Edits to a minibinder against a mycobacterial DUF1801 protein

The target is a DUF1801 domain-containing protein from Mycobacteriaceae.

Target sequence: MGDVDHYIESLPSGDERAELVRVHRLICTRVDDVGQATSYGMPCYTYRGRPVAAVIVRKKHIAWYPYSGRVLSELADRLDGHPSSPGCLRFTVDTPLSAELVSQLLAIRMRQIEDAQNDLGSPT

Starting binder: SDEDDIELFKKILPKVKKEHKDYRNPLEIYDAFMDFVYVFNDIYGNSKKLEKKLKKIAEKEIKKFLKKLNQ

The predicted pose of the binder on its target:
């Protein structure tokens, strides 16, 4: 059982846990060989050994942490009106992240990880 | 206070450096340290004034990190 699995199971039964399960499934079906780890003290999903997203219930919202300020800036006005800062996209059970937006967030971050690893070249 | 948040940031920062010890790509290193500033500010500080101060601290650490890679 990974760090994200433990986190979701720690949440009380209810609408926020159900939303976390929904988003969990979206992430796991979209990220090839998805892993789970802890980064910045938060449970996170990984792609190729790099954090790709964390989804954390906060006091007044659910936070999507994209692990790069360039993810949200690349989407700019395509965030469906969800409040954001450079490091966090906020949503709620009543205003959930769409499957399309989740796909876009993941695709941008996965591309960043792929590009960064390709720039290093082959191991020599 | 901002000062208390800065002290906490500096206390956590060594763990962040350790988490990224195997990173080699300069853009990836920059993104990781800057994103930590944004995540920290979202969780603990929640102010643009604090964010600006933390960015300066992170920039110094990025410079040190990149210099070490060139050795």
């Amino acid at each position: 059982m990974g760090d994200v699995d433990h986190y979701i199971e720690s949440l009380p039964s209810g609408d926020e846990r159900a939303e976390l399960v929904r988003v969990h499934r979206l992430i796991c079906t979209r990220v090839d060989d998805v892993g789970q780890a802890t980064s910045y003290g938060m449970p996170c999903y990984t792609y190729r050994g790099r954090p790709v997203a964390a989804v954390i219930v906060r006091k007044k919202h659910i936070a999507w942490y994209p692990y790069s300020g360039r993810v949200l800036s690349e989407l700019a006005d395509r965030l469906d009106g969800h409040p954001s800062s450079p490091g966090c996209l906020r949503f709620t059970v009543d205003t959930p992240l769409s499957a399309e937006l989740v796909s876009q967030l993941l695709a941008i971050r996965m591309r960043q990880i792929e590009d960064a690893q390709n720039d290093l070249g082959s191991p020599t | 206070s901002d000062e208390d948040d800065i002290e906490l940031f500096k206390k956590i920062l060594p763990k962040v450096k350790k988490e990224h010890k195997d990173y080699r790509n300069p853009l990836e290193i920059y993104d990781a340290f800057m994103d930590f500033v944004y995540v920290f500010n979202d969780i603990y500080g929640n102010s643009k004034k604090l964010e600006k101060k933390l960015k300066k601290i992170a920039e110094k650490e990025i410079k040190k990190f990149l210099k070490k890679l060139n050795q």

All structures and binding effects here come from computation, and none has been measured.

1. N25M and L27T go in together. The binder's loop residue Asn25 touches the target's Ala116 and Leu120 and hydrogen-bonds to the Ala116 backbone, while Leu27, in the binder's second helix, rests on target Arg70. Predicted binding with the pair worsens. Met25 keeps its neighbors and reaches target Asp119 but loses the hydrogen bond. Thr27 makes no lasting contact, and binder Glu28 stops packing against target Arg50. Either edit could be responsible, and the starting design remains the baseline.

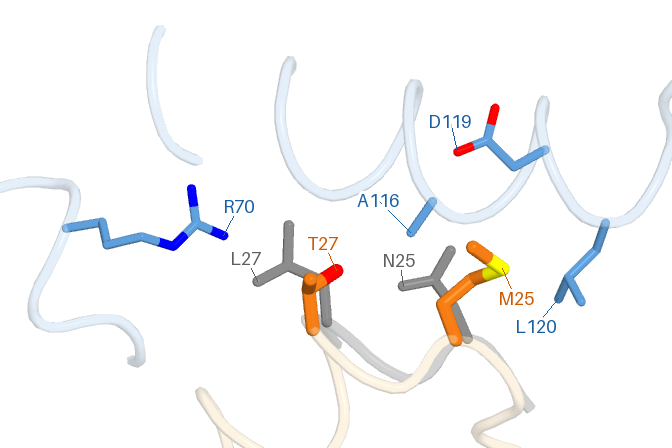
N25M and L27T near target Arg70, Ala116, Asp119 and Leu120, with old side chains in gray, new ones in orange and target residues in blue. Only one of the repeated predictions is pictured each time, with dashes for its possible hydrogen bonds; the text goes by what most predictions agree on, which may be fewer bonds.

2. Here E19K is examined. Glu19, in the binder's first helix, hydrogen-bonds to the target's Ser39 and Tyr40 backbone. Modelled binding is diminished by the edit, which is dropped. Lys19 bonds to the backbone of target Thr38 instead, and binder His20 leaves Tyr40. The reversed charge may be a poor match for a target surface with several arginines.

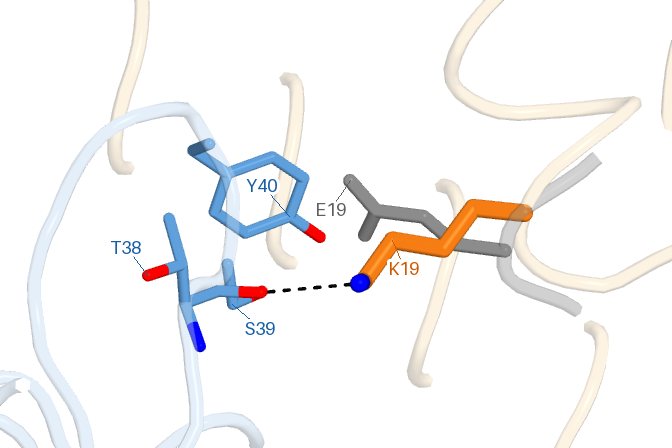
E19K beside target Thr38, Ser39 and Tyr40.

3. E28L replaces a glutamate in the binder's second helix that lies against target Arg50 and Ala116 and forms a salt bridge with the arginine. Placed in the baseline, it sharply weakens predicted binding and is discarded. Leu28 retains only Ala116, and several contacts around the binder's first helix and loop rearrange. Leucine offers no charge to Arg50, so the missing ion pair is the likely cause.

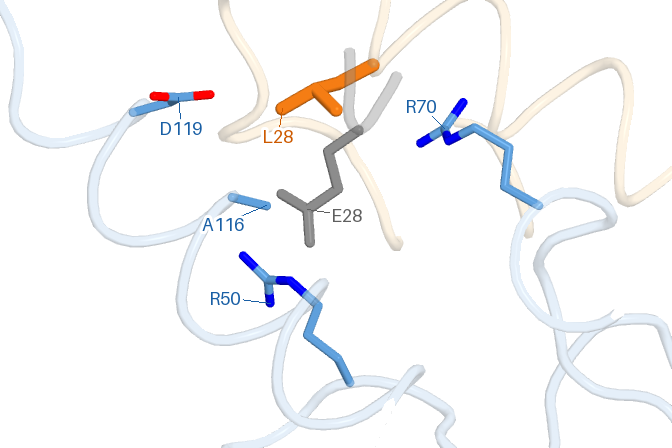
E28L among target Arg50, Arg70, Ala116 and Asp119.

4. N25S shortens the binder loop residue that meets target Ala116 and Leu120 and bonds to the Ala116 backbone. With the edit in place, computed binding falls. Ser25 only grazes those residues and makes no hydrogen bond. Serine is polar too, but seems too short to span the gap to this target helix. Asn25 stays.

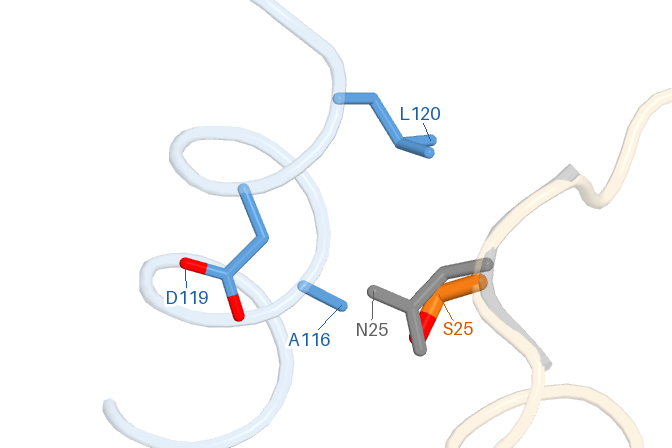
N25S facing target Ala116, Asp119 and Leu120.

5. D35E lengthens an acid in the middle of the binder's second helix. Asp35 touches target Tyr67 and Ser68 and hydrogen-bonds to the Ser68 backbone. Predicted binding with D35E improves, and this variant becomes the baseline. Glu35 bonds to the Tyr67 backbone and lies against target Tyr40, Tyr67 and Gly87, while binder Val39 gives up its contact with Tyr40. The extra methylene probably lets the side chain bridge neighboring target loops while still satisfying a backbone group.

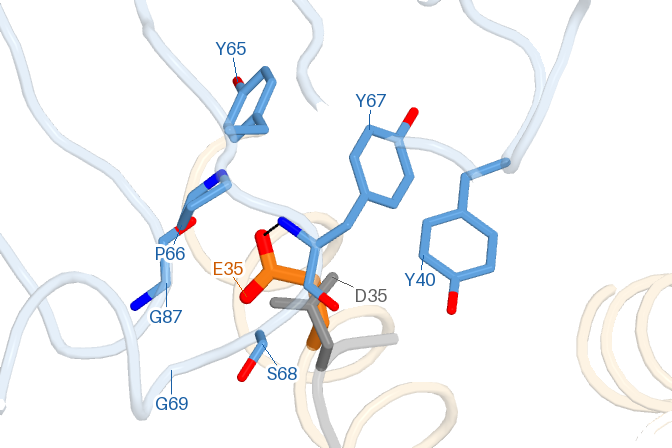
D35E with target Tyr40, the stretch from Tyr65 to Gly69, and Gly87.

6. Here Y23N and V39F are examined together. Tyr23, in the binder's loop, leans on target Arg50, and Val39, in the second helix, sits against target Met42 and Tyr65. Predicted binding is greatly diminished, and both edits are dropped. The complex can no longer be modelled with confidence, so no new contacts can be assigned. Losing the ring at 23, crowding position 39, or both could account for this.

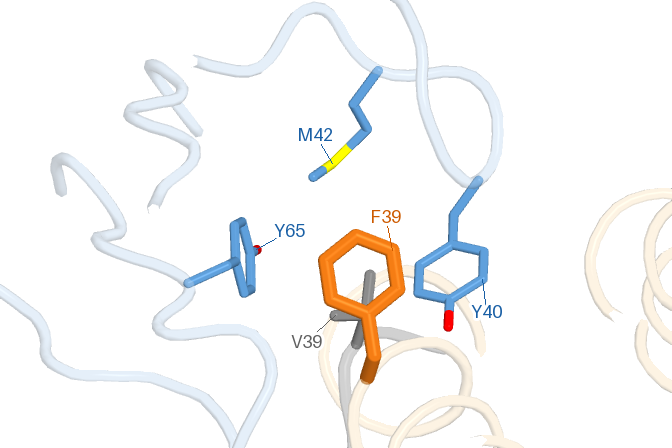
V39F near target Tyr40, Met42 and Tyr65.

7. Y38W enlarges an aromatic residue on the binder's second helix, where Tyr38 covers the target's Pro86 and Gly87. Added to the baseline, it shifts modelled binding favorably and is carried forward. Trp38 keeps that footing and extends to target Gly69, and binder Asp42 gains a hydrogen bond to target His61. Glycine and proline leave a fairly open surface, which the broader indole ring likely covers better.

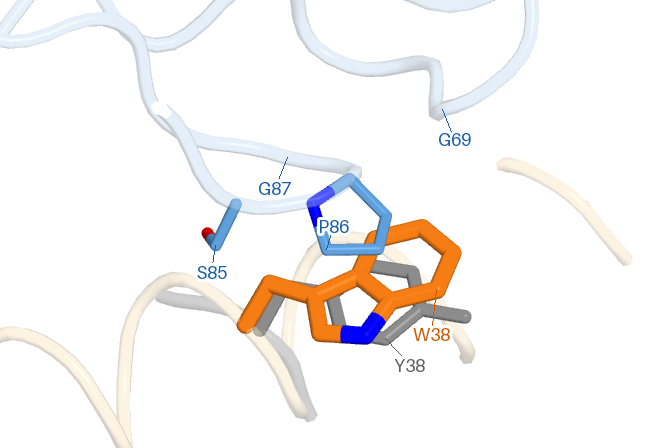
Y38W over target Gly69, Ser85, Pro86 and Gly87.

8. V39L adds a carbon to the binder valine that meets target Met42 and Tyr65. With leucine in place, predicted binding falls steeply, and the baseline keeps valine. Leu39 holds those contacts and adds target Tyr40. However, binder Glu19 and Glu35 lose their hydrogen bonds to the target backbone, and Glu35 leaves target Gly87. This suggests a tight site where extra bulk pushes the neighbors out of position.

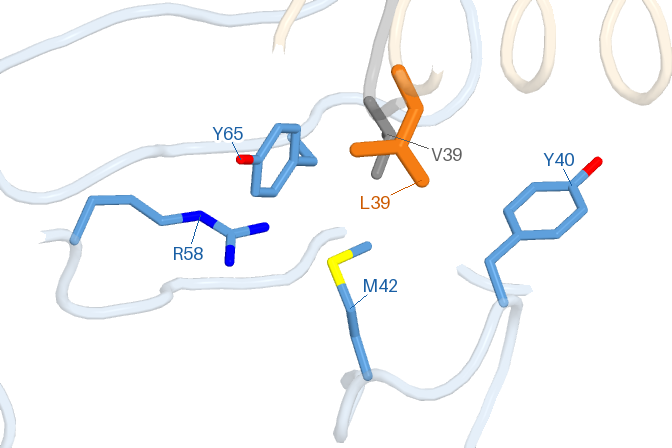
V39L among target Tyr40, Met42, Arg58 and Tyr65.

9. D42E lengthens an acid near the end of the binder's second helix. Asp42 hydrogen-bonds to target His61 and Tyr65, touches Tyr65 and Cys88, and forms a salt bridge with Arg90. Computed binding with D42E worsens greatly, so Asp42 stays. Glu42 preserves the Arg90 bridge and the Cys88 contact but loses His61 and Tyr65. Charge alone appears insufficient here, since the longer side chain probably carries its carboxylate past the hydrogen-bond partners.

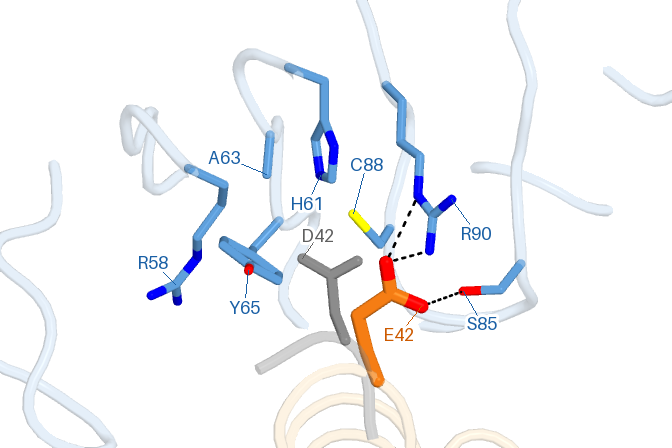
D42E surrounded by target Arg58, His61, Ala63, Tyr65, Ser85, Cys88 and Arg90.

10. Here P26D is examined. Pro26 begins the binder's second helix and has no persistent contact with the target. Predicted binding is essentially unaffected, and the baseline is unchanged. Asp26 also stays clear of the target. Both residues commonly suit the first turn of a helix, which may explain why the exchange matters so little.

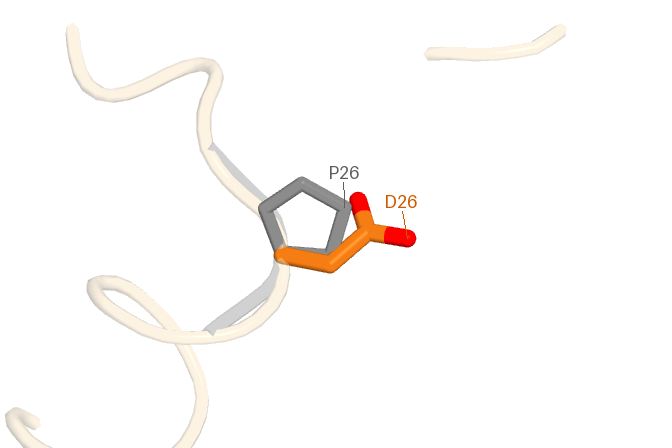
P26D, with no target residue close enough to be drawn.

11. D42Q puts a longer, neutral amide in place of the binder aspartate that engages target His61, Tyr65, Cys88 and Arg90. In the baseline, it shifts predicted binding far in the unfavorable direction and is not kept. Gln42 merely brushes Tyr65 and Cys88, with no salt bridge or hydrogen bonds. Even the distant binder Glu19 loses its bonds to target Ser39 and Tyr40. Taken with D42E, this suggests that the site needs aspartate's short reach, and probably its charge as well.

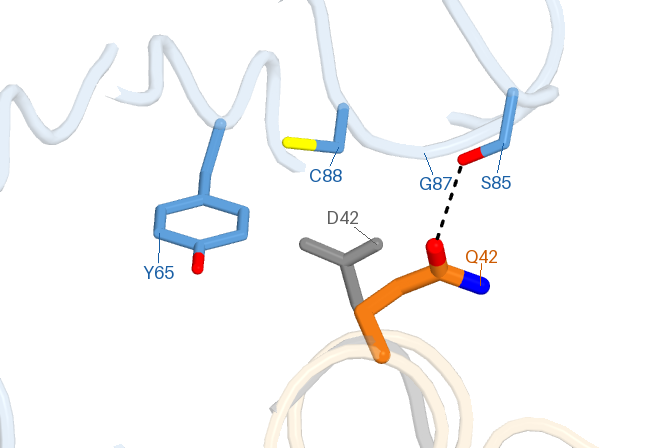
D42Q near target Tyr65, Ser85, Gly87 and Cys88, with the old binder laid onto the new pose.

12. E19Y swaps in an aromatic ring for the binder glutamate that touches target Ser39 and hydrogen-bonds to it and to the Tyr40 backbone. With E19Y in place, modelled binding stays about level, and the baseline keeps Glu19. Tyr19 rests on Ser39 without the hydrogen bonds. Those bonds therefore seem dispensable, or the ring's packing makes up for them. The earlier cost of lysine may owe more to its positive charge.

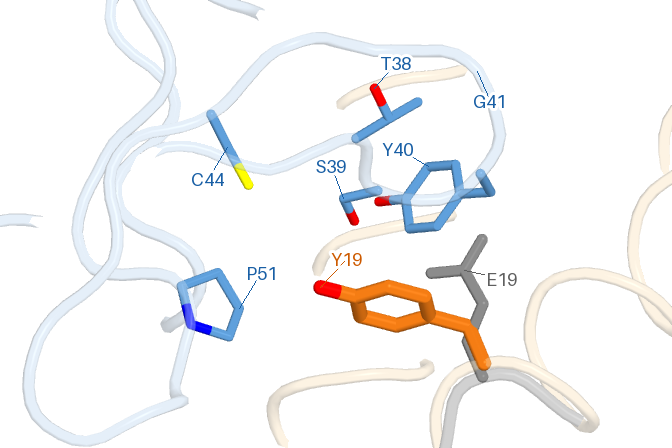
E19Y beside target Thr38, Ser39, Tyr40, Gly41, Cys44 and Pro51.

13. A32H and V39M both enlarge side chains on the binder's second helix. Ala32 hydrogen-bonds through its backbone to target Tyr40, and Val39 contacts target Met42 and Tyr65. Predicted binding with the pair worsens, and neither edit is retained. His32 loses the bond and only skims Tyr40. Met39 spreads onto target Tyr40 and Tyr67, while binder Glu35 loses Tyr40. Crowding around that tyrosine is plausible, though the two edits cannot be separated.

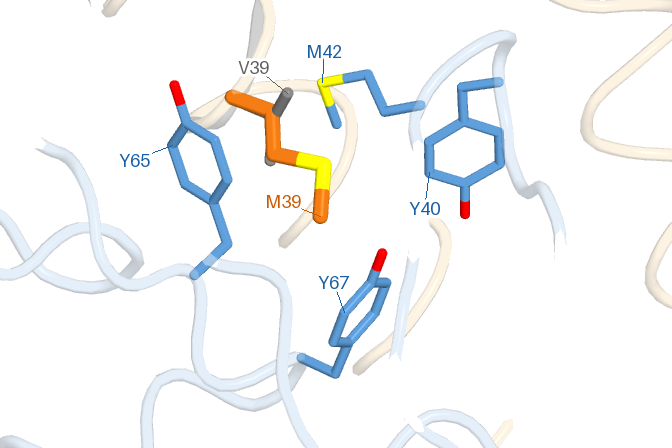
V39M among target Tyr40, Met42, Tyr65 and Tyr67.

14. Here Y23Q is examined, a change to the binder loop tyrosine that lies on target Arg50. Computed binding is severely diminished, and Tyr23 stays. Gln23 leaves the arginine and makes only glancing contact with target Ala116 and Leu120. Binder Glu19 and His20 form new hydrogen bonds to Arg50, but Glu19 loses the target's Tyr40 backbone and binder Asn25 loses Ala116. An aromatic face can pair with arginine's flat, charged group, and a flexible amide is likely a poor substitute.

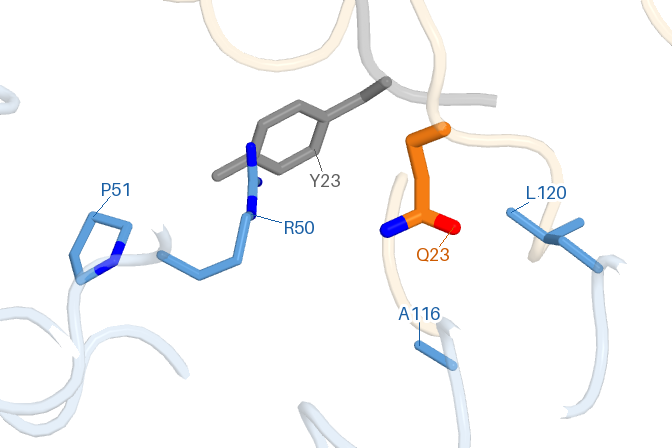
Y23Q near target Arg50, Pro51, Ala116 and Leu120.

15. A32N changes the binder alanine whose backbone bonds to target Tyr40, this time with no other edit. Introduced into the baseline, it moves predicted binding strongly for the worse and is dropped. Asn32 keeps the backbone bond and adds a side-chain bond to Tyr40, while binder Asp42 loses target His61. These contacts do not readily explain so large a loss. A bigger polar group may be costly to bury here, and asparagine also favors a helix less than alanine does.

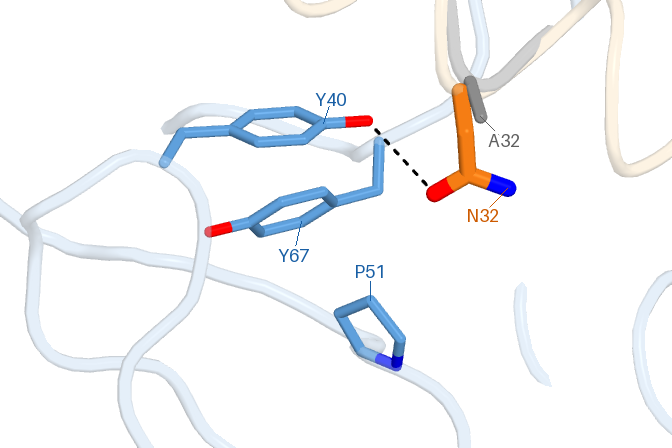
A32N beside target Tyr40, Pro51 and Tyr67.

16. Y23E places an acid where the binder's Tyr23 rests against target Arg50. With Y23E in place, modelled binding falls sharply, so the baseline stands. Glu23 forms a salt bridge with Arg50, but binder Glu28 loses its own and turns to target Arg70 and Arg109. Binder Glu19 and Asp42 also lose hydrogen bonds, to the target's Tyr40 backbone and His61 respectively. The new acid seems to displace an existing partner, and like glutamine it cannot supply the ring's packing.

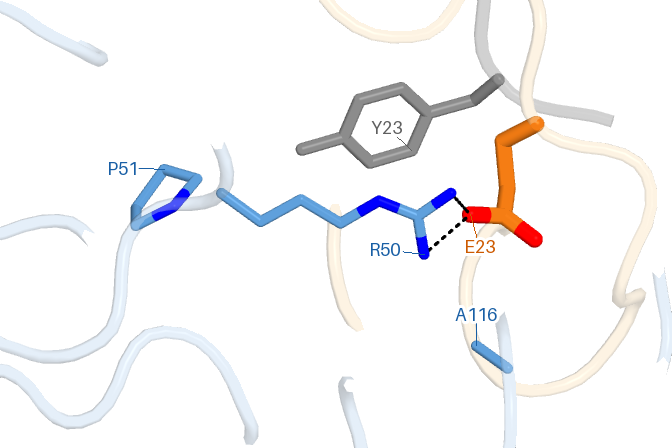
Y23E near target Arg50, Pro51 and Ala116.

17. H20L and N46L go in together. His20, in the binder's first helix, contacts target Tyr40, and Asn46, in the loop after the second helix, just brushes target Arg90. Predicted binding with the pair improves, making this variant the baseline. Leu20 touches Tyr40 only lightly, and Leu46 has no stable target contact. Elsewhere, binder Glu19, Arg24 and Glu28 gain packing against target Tyr40, Leu120 and Arg50, respectively. The benefit may be indirect, through how the binder's helices settle, and cannot be assigned to either edit alone.

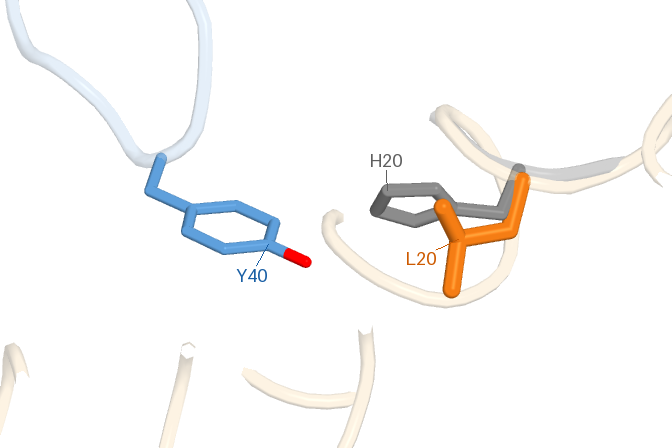
H20L next to target Tyr40.

18. Here D31Q is examined. Asp31, on the binder's second helix, touches target Ser68 and Arg70, hydrogen-bonding to the serine and forming a salt bridge with the arginine. Predicted binding is greatly diminished, and Asp31 stays. Gln31 preserves the interactions with Ser68 but loses Arg70 entirely, while binder Trp38 picks up target Ser85. The lost charge pairing is the most likely explanation.

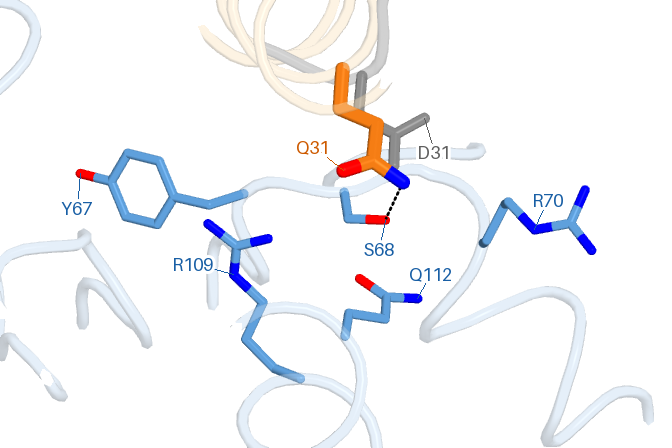
D31Q among target Tyr67, Ser68, Arg70, Arg109 and Gln112.

The best design overall is variant 17, which carries H20L, D35E, Y38W and N46L. Its predicted binding is far better than that of the starting design, and its interface is modelled with confidence.

Final binder: SDEDDIELFKKILPKVKKELKDYRNPLEIYDAFMEFVWVFNDIYGLSKKLEKKLKKIAEKEIKKFLKKLNQ

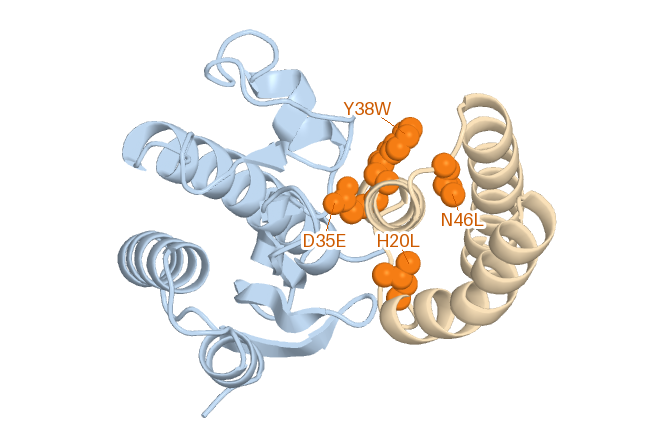
The whole final complex, with the target in pale blue, the binder in pale orange and side chains that differ from the start as orange spheres.

Against this target, the predictions favor a binder whose second helix presents well-placed acids. Binder Glu28 pairs with target Arg50, Asp31 with Arg70, and Asp42 with Arg90, and removing any of these charges is very costly in the models. Length is specific to each site. Position 42 favors the short aspartate, which also bonds to target His61 and Tyr65, whereas position 35 favors glutamate, which reaches across target Tyr40, Tyr67 and Gly87.

The predictions also favor aromatic rings at two binder positions: Tyr23 on target Arg50, and Trp38 over target Pro86 and Gly87. Between these anchors they favor small side chains, with Ala32 beside target Tyr40 and Val39 against target Met42 and Tyr65. Binder Asn25 does better than serine at target Ala116, and leucines at binder positions 20 and 46 are favored as a pair. Position 26 tolerates aspartate and position 19 tolerates tyrosine.

The changes to avoid, on these predictions, are lysine at binder position 19, a polar replacement for the ring at 23, extra bulk at 32 or 39, and a longer side chain at 42. A new hydrogen bond or salt bridge is not enough to improve predicted binding, and the variants that gain one while unsettling established contacts often fare much worse.